Student: The target is an immunoglobulin-like domain-containing protein from Listeria seeligeri.

Target sequence: MTTGTVLLDNRVATKLTANIYNLASDQTVSRQAGTDIACVKIYVNGELKRQTNVVDGAYGIYAKDVTTKVSDEVVIVGYSSQGYECNCVIVPVSNEV

Starting antibody Fv, numbered sequentially along each chain: VH: EVQLVESGGGLVQPGGSLRLSCAASGFDFDDSYMHWVRQAPGKGLEWVAYIIPEYDLTDYADSVKGRFTISADTSKNTAYLQMNSLRAEDTAVYYCSRTPLYLDWDESDIYWGQGTLVTVSS VL: DIQMTQSPSSLSASVGDRVTITCRASQAIHKLFAWYQQKPGKAPKLLIYAADRLESGVPSRFSGSGSGTDFTLTISSLQPEDFATYYCQSLYSRGTFGQGTKVEIK

Predicted structure:
């Protein structure tokens, strides 16, 4: 990517957010990731399921096949380019038809 | 300045009902997990329920499912716990607690109230 | 549900001792982990969040560490005001707690 990023402070650089995942209508968990976060991984009930790269401060990770119940405990974990865990965020799961 | 103030505790007979309130200020109420956590006399902390007020998304501990209902009124920044079919083992101090939807490097944004006592006895 | 198992259930220590309390989660919980101190009649007081971040206003003798399933609270030099019960908590949506560790005067 050729887009420059201005770092304001550590909280902006490692910020990680996620949408609430609606089983009835959603297919991906997505949102914003700070400039220090190079990739994100999705964990469901403690198991790593998938990862994707952060592009231009954003990510999208397909979740339809790995998140199937409202009771699933879903977390997005952000990692630096050096592999350090930068931040994580709970993904609440709903099923609103 | 953050405040969480619980109220509504008291003495109630087994099988009775009671409604707790948690009045909140100083943070984004809608963009929160609002929790109830209880502690029986001489015992540890037990998570009871949460609500995410913006989405009315709730969950409960197995020990209270079907008897307790958590709700929120975003116009009043207040969470509620409706407790029905109360049992002696529900006797506890009930705390209101807030956690954010994500953790930050510099701030926890985790808050607790002072608790309200519920006593269930004949 | 994530079960949190603390060890030990209690310990006796003297002022100045280094104290270590551990907590094990039943599954990996990443940095979604907190330590609390509680004194009788008071609400829990947050000490450590995100596994290893010190809450504002908490003395630097407290520290947290851990990865995966195993987490540790360390008090580097125990002070008289540190005799209390300590709880770990998962910061998942269902924020489950360990059973507590009581730190008593030897």
């Amino acid at each position: 990517m050729t887009t420059g990023t201005v770092l304001l402070d550590n909280r902006v650089a490692t910020k990680l957010t996620a949408n609430i995942y609606n089983l009835a209508s959603d297919q991906t968990v997505s949102r914003q990731a700070g400039t220090d976060i190079a990739c994100v991984k999705i964990y469901v009930n403690g198991e790593l399921k998938r990862q994707t790269n952060v592009v231009d401060g954003a990510y999208g990770i397909y979740a339809k096949d790995v998140t199937t119940k409202v009771s699933d405990e879903v977390v997005i974990v952000g990692y630096s380019s050096q592999g350090y865990e930068c931040n994580c965020v709970i993904v609440p799961v709903s099923n609103e038809v | 300045e953050v405040q969480l103030v619980e109220s509504g505790g008291g003495l109630v007979q087994p099988g009775g009902s009671l409604r707790l309130s948690c009045a909140a200020s100083g943070f984004d109420f809608d963009d929160s997990y609002m929790h109830w956590v209880r502690q029986a006399p001489g015992k540890g902390l037990e998570w009871v329920a949460y609500i995410i007020p913006e989405y009315d998304l709730t969950d409960y501990a197995d020990s209270v499912k079907g008897r307790f209902t958590i709700s929120a009124d975003t116009s009043k920044n207040t969470a509620y716990l409706q407790m029905n079919s109360l049992r002696a083992e529900d006797t506890a101090v009930y705390y209101c607690s807030r956690t954010p939807l994500y953790l930050d490097w510099d701030e926890s944004d985790i808050y607790w109230g002072q608790g309200t006592l519920v006593t269930v006895s004949s | 549900d994530i079960q949190m198992t603390q060890s030990p259930s209690s310990l006796s220590a003297s002022v100045g001792d280094r104290v270590t309390i551990t907590c094990r989660a039943s599954q990996a919980i990443h940095k979604l982990f907190a330590w609390y101190q509680q004194k009788p009649g008071k609400a829990p007081k947050l000490l450590i969040y995100a596994a290893d971040r010190l809450e504002s206003g908490v003395p630097s003798r407290f520290s947290g560490s851990g990865s995966g399933t195993d987490f540790t609270l360390t008090i580097s030099s125990l002070q008289p005001e540190d005799f209390a019960t300590y709880y770990c908590q998962s910061l998942y949506s269902r924020g489950t707690f360990g059973q507590g560790t009581k730190v008593e005067i030897k």

Tutor: Every structure and every effect on binding here is a computed prediction, not a measurement.

Student: Say whether proline in place of VH Leu103 raises predicted binding.

Tutor: It does, and this mutant becomes the incumbent. Both residues make the same backbone hydrogen bond from CDR-H3 to the target's Asn87, so the contacts don't explain the gain. Proline restricts the backbone and may hold the loop in a suitable shape.

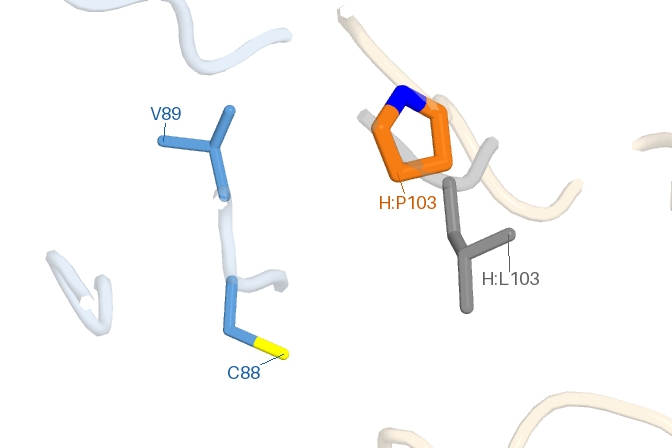
Proline in place of VH Leu103 near the target's Cys88 and Val89, with the old side chain gray, the new one orange and target residues blue. In every panel, a dashed line is a polar contact in that particular model; the discussion ignores those that don't recur across predictions.

Student: I need a binder at least as good as the incumbent. Is alanine in place of VH Tyr33 expected to clear that bar?

Tutor: No, it falls far short. This CDR-H1 tyrosine only grazes the target's Ile90 and Pro92, yet with alanine the complex can't be modelled with confidence. The ring may support the surrounding binding loops.

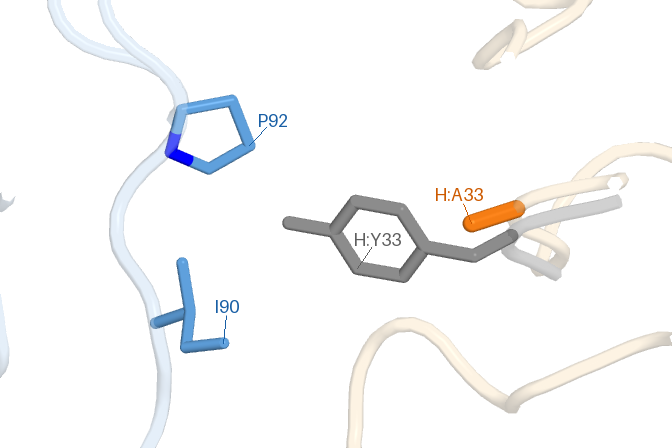
Alanine in place of VH Tyr33, with the target's Ile90 and Pro92.

Student: Which direction does predicted binding move with isoleucine in place of VH Tyr33?

Tutor: Downward, though less than with alanine. Isoleucine finds no consistent contact with the target. VH Glu107 gains a salt bridge to the target's Arg11, but VH Tyr102 loses Val89 and VL Ile2 loses Glu73. Bulk seems to help here, though a branched chain can't fully replace the ring.

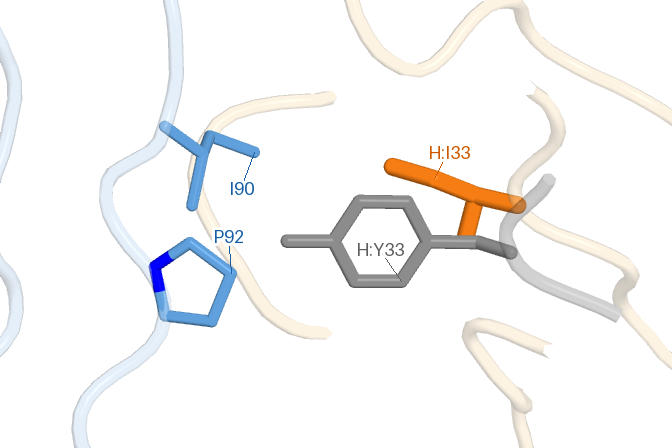
Isoleucine in place of VH Tyr33, with the target's Ile90 and Pro92.

Student: Does arginine in place of VL Leu32 bring about stronger predicted binding?

Tutor: No, it weakens. This CDR-L1 leucine nestles against the target's Val75, Cys88 and Ile90. Arginine keeps only Cys88, adding a hydrogen bond to its backbone. That bond probably can't repay the lost packing and the cost of putting a charge on a hydrophobic patch.

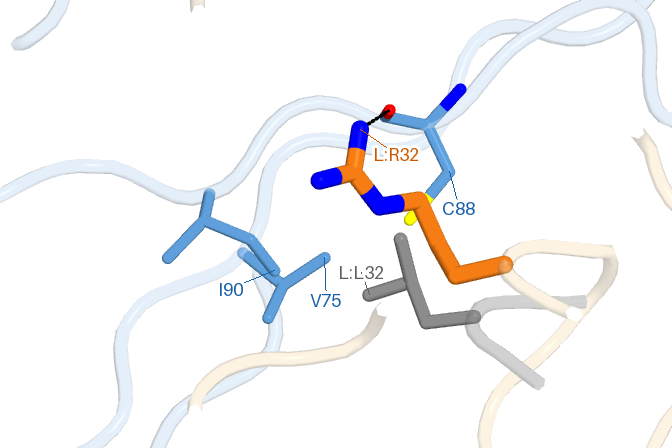
Arginine in place of VL Leu32, with the target's Val75, Cys88 and Ile90.

Student: Say whether tryptophan in place of VL Ser93 raises predicted binding.

Tutor: It doesn't; binding is about flat, so serine stays. In CDR-L3, serine just brushes the target's Ile90, while tryptophan spreads over Glu73, Val74, Ile90, Val91 and Pro92. But the antibody repositions: VH Leu101 takes over Ile20 and Pro92 from VH Leu57, and VH Tyr102 loses Thr17 while lying against Arg31. Gains and losses may cancel.

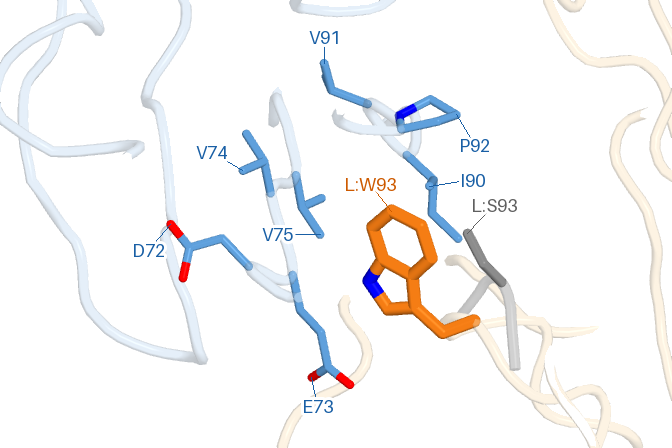
Tryptophan in place of VL Ser93, with target residues including Glu73, Val74, Ile90, Val91 and Pro92.

Student: Is leucine in place of VH Tyr55 expected at least to match the incumbent?

Tutor: No, it falls far short. Either residue reaches from CDR-H2 to the target's Ile20, but with leucine the antibody sits differently. Despite new contacts elsewhere, VH Leu57 loses Ile20 and Pro92, and VH Tyr102 loses Val89. Tyrosine may help seat this loop in a way that hydrophobicity alone cannot.

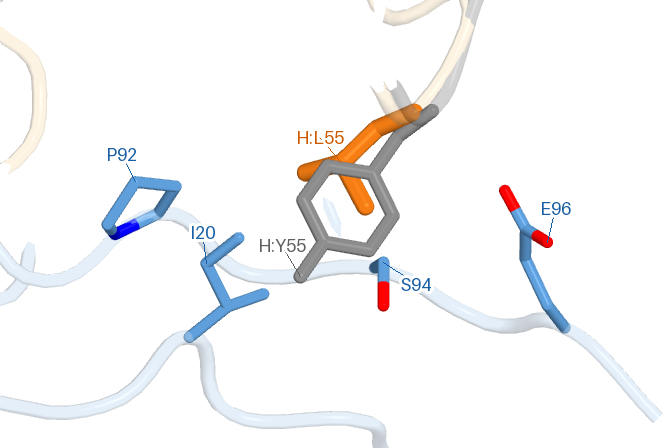
Leucine in place of VH Tyr55, with the old binder overlaid on the new pose beside the target's Ile20, Pro92, Ser94 and Glu96.

Student: Which way does predicted binding move with threonine in place of VH Glu107?

Tutor: Nowhere much, so the mutation is left behind. This CDR-H3 glutamate has no reliable target contact in the incumbent, and threonine has none either. Nearby, VH Asp104 gives up its salt bridge to the target's Arg11 and touches Lys15 instead, which suggests that bridge is dispensable.

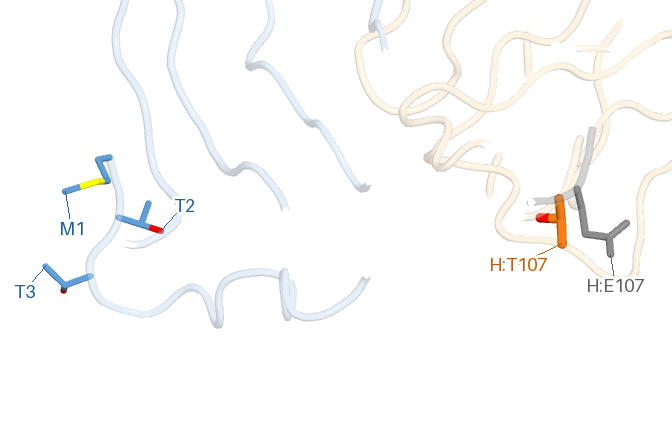
Threonine in place of VH Glu107, with the target's Met1, Thr2 and Thr3.

Student: Does asparagine in place of VH Tyr102 bring about stronger predicted binding?

Tutor: No, it roughly matches the incumbent. This CDR-H3 tyrosine rests against the target's Thr17 and Val89 and hydrogen-bonds to Arg31. Asparagine keeps only Thr17, and VH Leu57 slips off Ile20 and Pro92. The contacts don't explain why those losses cost so little.

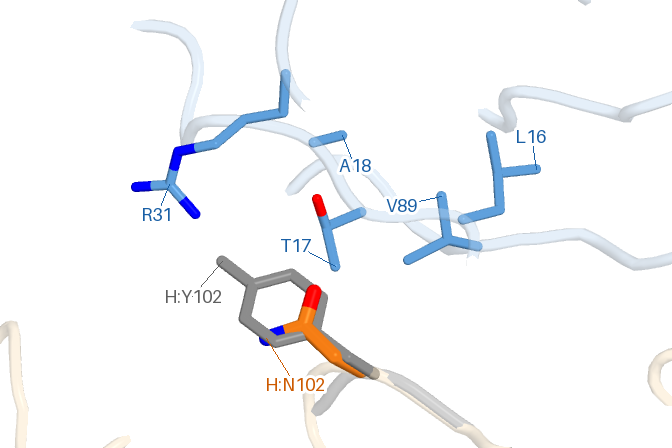
Asparagine in place of VH Tyr102, with target residues including Thr17, Arg31 and Val89.

Student: Say whether phenylalanine in place of VH Tyr102 raises predicted binding.

Tutor: It doesn't; binding is again about level, and tyrosine stays. The ring keeps the target's Thr17 and Val89 and adds Ala18, but has no hydroxyl for Arg31. Taken with asparagine, this suggests that neither the hydrogen bond nor the ring is essential.

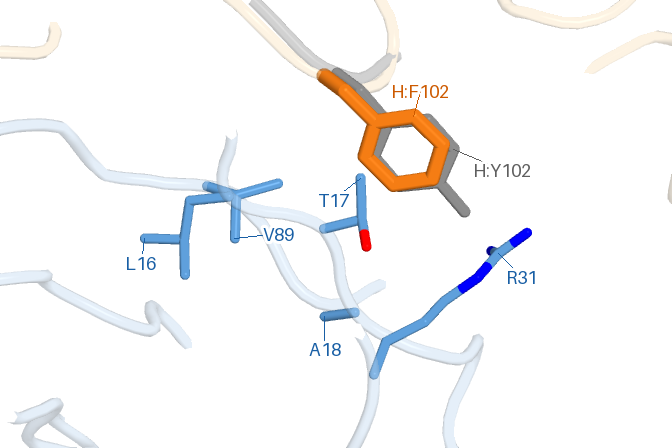
Phenylalanine in place of VH Tyr102, with target residues including Thr17, Ala18, Arg31 and Val89.

Student: I need to equal the incumbent or better it. Is aspartate in place of VH Leu57 predicted to manage that?

Tutor: No, it falls short. Leucine in CDR-H2 lies against the target's Ile20 and Pro92, whereas aspartate only skims them and Val93. Other mutants lose these leucine contacts without an evident penalty, so the likelier problem is a charge beside nonpolar side chains.

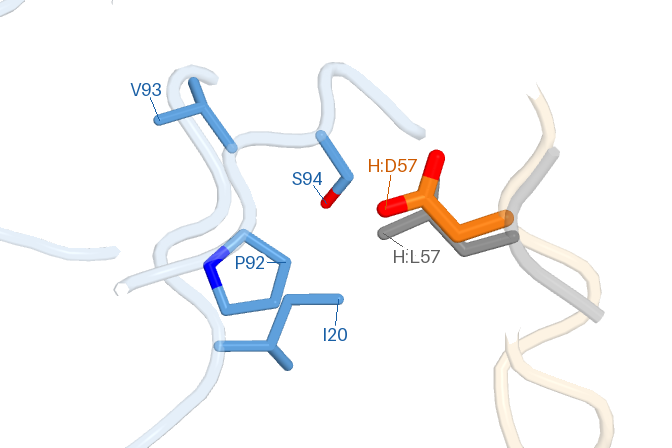
Aspartate in place of VH Leu57, with the target's Ile20, Pro92, Val93 and Ser94.

Student: Which direction does predicted binding move with tyrosine in place of VL Leu91?

Tutor: Downward. Both residues make only glancing contact from CDR-L3 with the target's Ile90, so the contacts offer no explanation. The larger ring might crowd the antibody's own loops.

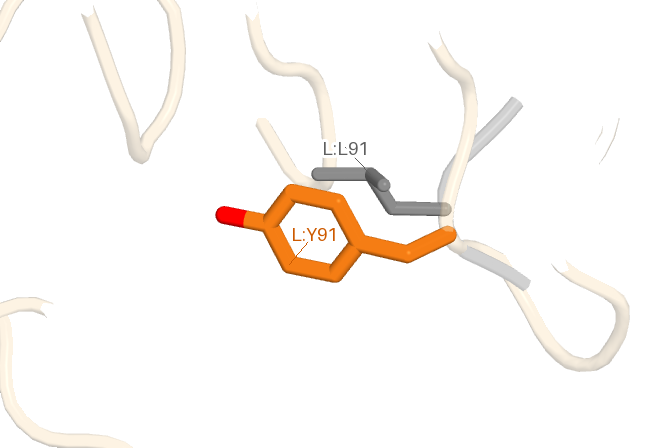
Tyrosine in place of VL Leu91, with no target residue close enough to draw.

Student: Does tyrosine in place of VH Asp104 bring about stronger predicted binding?

Tutor: Yes, and this mutant is the new incumbent, keeping VH Pro103. Aspartate in CDR-H3 touches the target's Arg11 and forms a salt bridge with it. Tyrosine lies against both Arg11 and Lys15, while VH Glu107 picks up a bridge to Arg11. An aromatic ring suits these long, positively charged side chains, so the loop plausibly gains packing while retaining a charge pair.

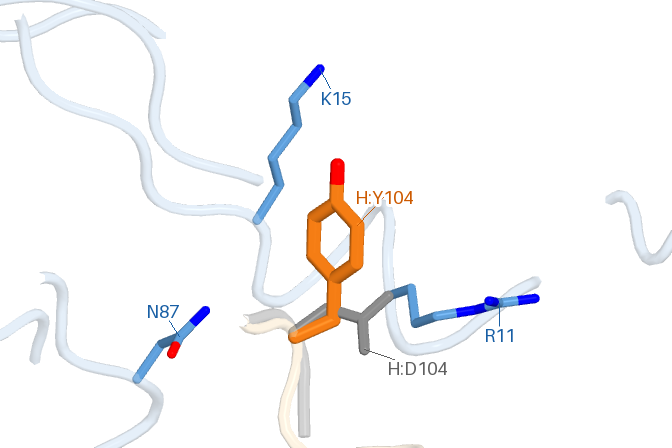
Tyrosine in place of VH Asp104, with the target's Arg11, Lys15 and Asn87.

Student: Say whether threonine in place of VL Tyr92 raises predicted binding.

Tutor: It does, so threonine joins the incumbent. This CDR-L3 tyrosine presses against the target's Glu73 and Val75, while threonine only brushes Glu73 and Ile90. Elsewhere, VL His30 gains Val75, VL Ala28 gains Gly46 and VH Trp105 gains Thr14. VL Ile2 leaves Glu73, and so does VL Asp1, easing a pairing of negative charges. The smaller residue may let the rest settle better.

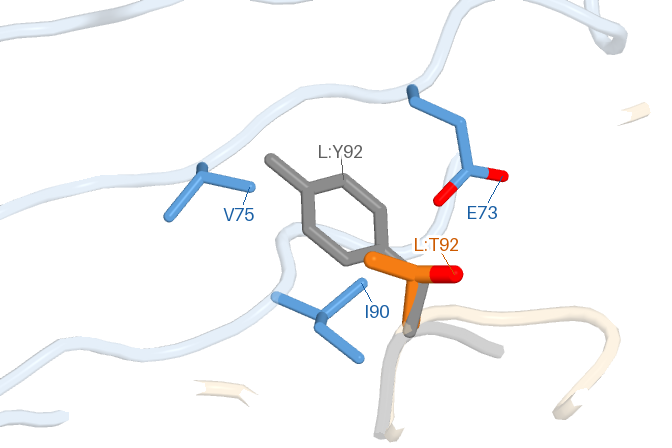
Threonine in place of VL Tyr92, with the target's Glu73, Val75 and Ile90.

Student: Is proline in place of VL Ser93 expected to be at least as good as this incumbent?

Tutor: No, it falls short. Serine now hydrogen-bonds to the target's Glu73 through both its backbone and its side chain. Proline has neither a backbone NH nor a hydroxyl, and leans on Ile90 instead. Losing those bonds probably matters, although the tryptophan mutant suggests the position was more tolerant before they formed.

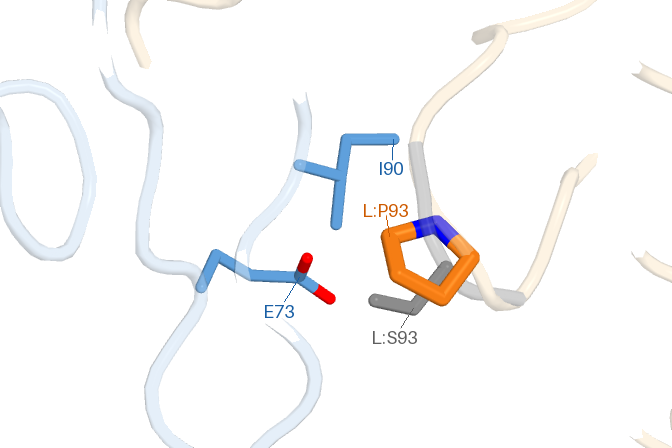
Proline in place of VL Ser93, with the target's Glu73 and Ile90.

Student: Which way does predicted binding move with glycine in place of VH Asp56?

Tutor: It stays about flat, and aspartate remains. Neither residue engages the target consistently from this spot in CDR-H2. VH Tyr102 gains a hydrogen bond to the backbone of the target's Ala18, with no evident benefit.

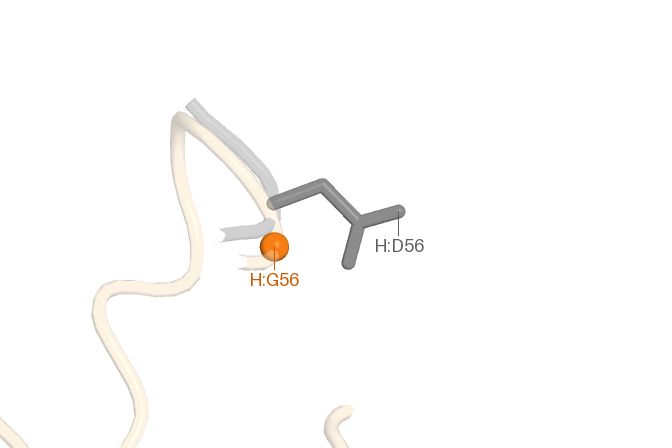
Glycine in place of VH Asp56, with no target residue close enough to draw.

Student: Does serine in place of VL Asp52 bring about stronger predicted binding?

Tutor: No, it is on a par with the incumbent, which stands. Neither residue holds a contact from CDR-L2 to the target, so the charge probably matters little. VH Trp105 loses the target's Thr14 at no apparent cost.

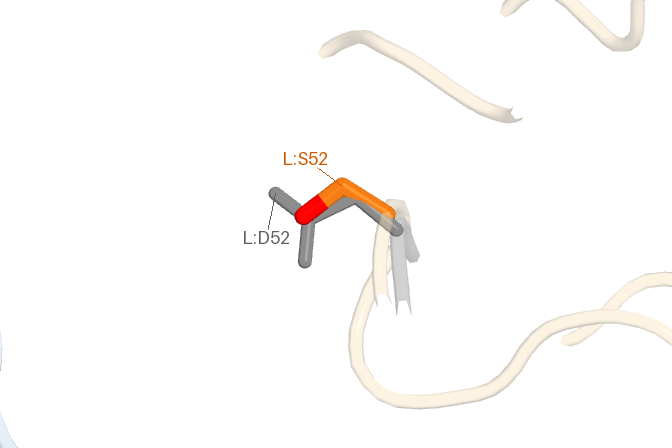
Serine in place of VL Asp52, with no target residue close enough to draw.

Student: Say whether tryptophan in place of VL Gly95 raises predicted binding.

Tutor: It doesn't; binding is essentially unchanged, and glycine stays. Neither makes lasting contact with the target from this part of CDR-L3, so the added bulk seems to have nothing to grip.

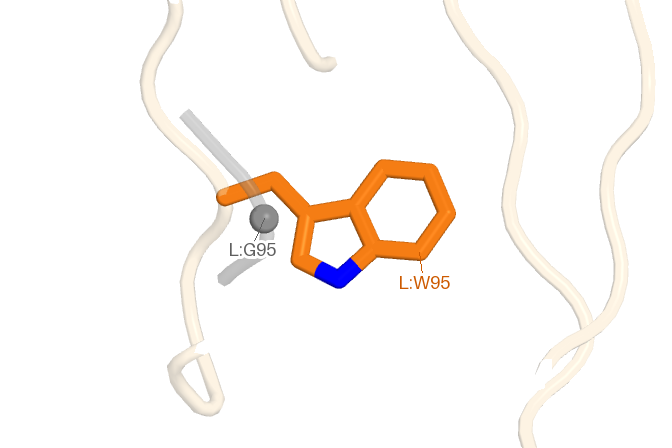
Tryptophan in place of VL Gly95, with no target residue close enough to draw.

Student: Which design comes out best overall?

Tutor: The one carrying VH Pro103, VH Tyr104 and VL Thr92. It is predicted to bind far better than the starting antibody, and its interface is modelled with confidence.

Final sequences: VH: EVQLVESGGGLVQPGGSLRLSCAASGFDFDDSYMHWVRQAPGKGLEWVAYIIPEYDLTDYADSVKGRFTISADTSKNTAYLQMNSLRAEDTAVYYCSRTPLYPYWDESDIYWGQGTLVTVSS VL: DIQMTQSPSSLSASVGDRVTITCRASQAIHKLFAWYQQKPGKAPKLLIYAADRLESGVPSRFSGSGSGTDFTLTISSLQPEDFATYYCQSLTSRGTFGQGTKVEIK

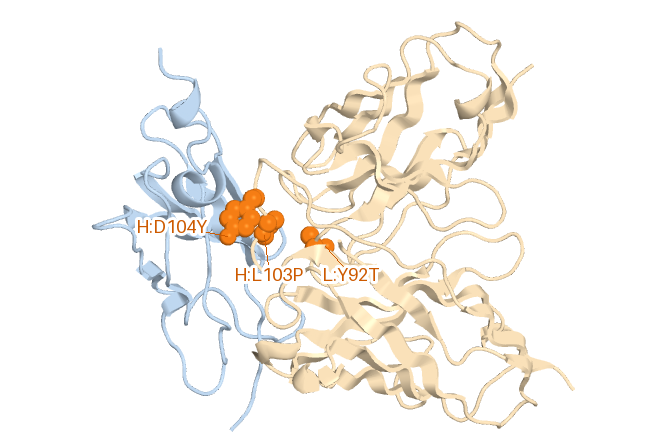
The final complex, with the target pale blue, the binder pale orange and side chains that differ from the start as orange spheres.

Student: What does this target want from a binder?

Tutor: The predictions favor nonpolar cover for its hydrophobic residues: VL Leu32 against the target's Val75, Cys88 and Ile90, and VH Leu57 against Pro92. They favor tyrosine at VH 55, against Ile20, and at VH 33, despite its light contact.

In CDR-H3 they favor proline at VH 103, with its backbone bonded to the target's Asn87, and tyrosine at VH 104, across Arg11 and Lys15. VH Glu107 and Asp109 supply negative charge to Arg11. VH Trp105, VH Ile52 and VL His30 also line the interface, but no mutant tests them.

Near the target's Glu73, they favor a small residue such as threonine at VL 92 and hydrogen-bond donors at VL 93. VH 102, VH 56, VL 52 and VL 95 tolerate the changes tried without gaining from them.

The predictions argue against charges at VL 32 or VH 57, smaller aliphatic residues at VH 33 or VH 55, tyrosine at VL 91 and proline at VL 93.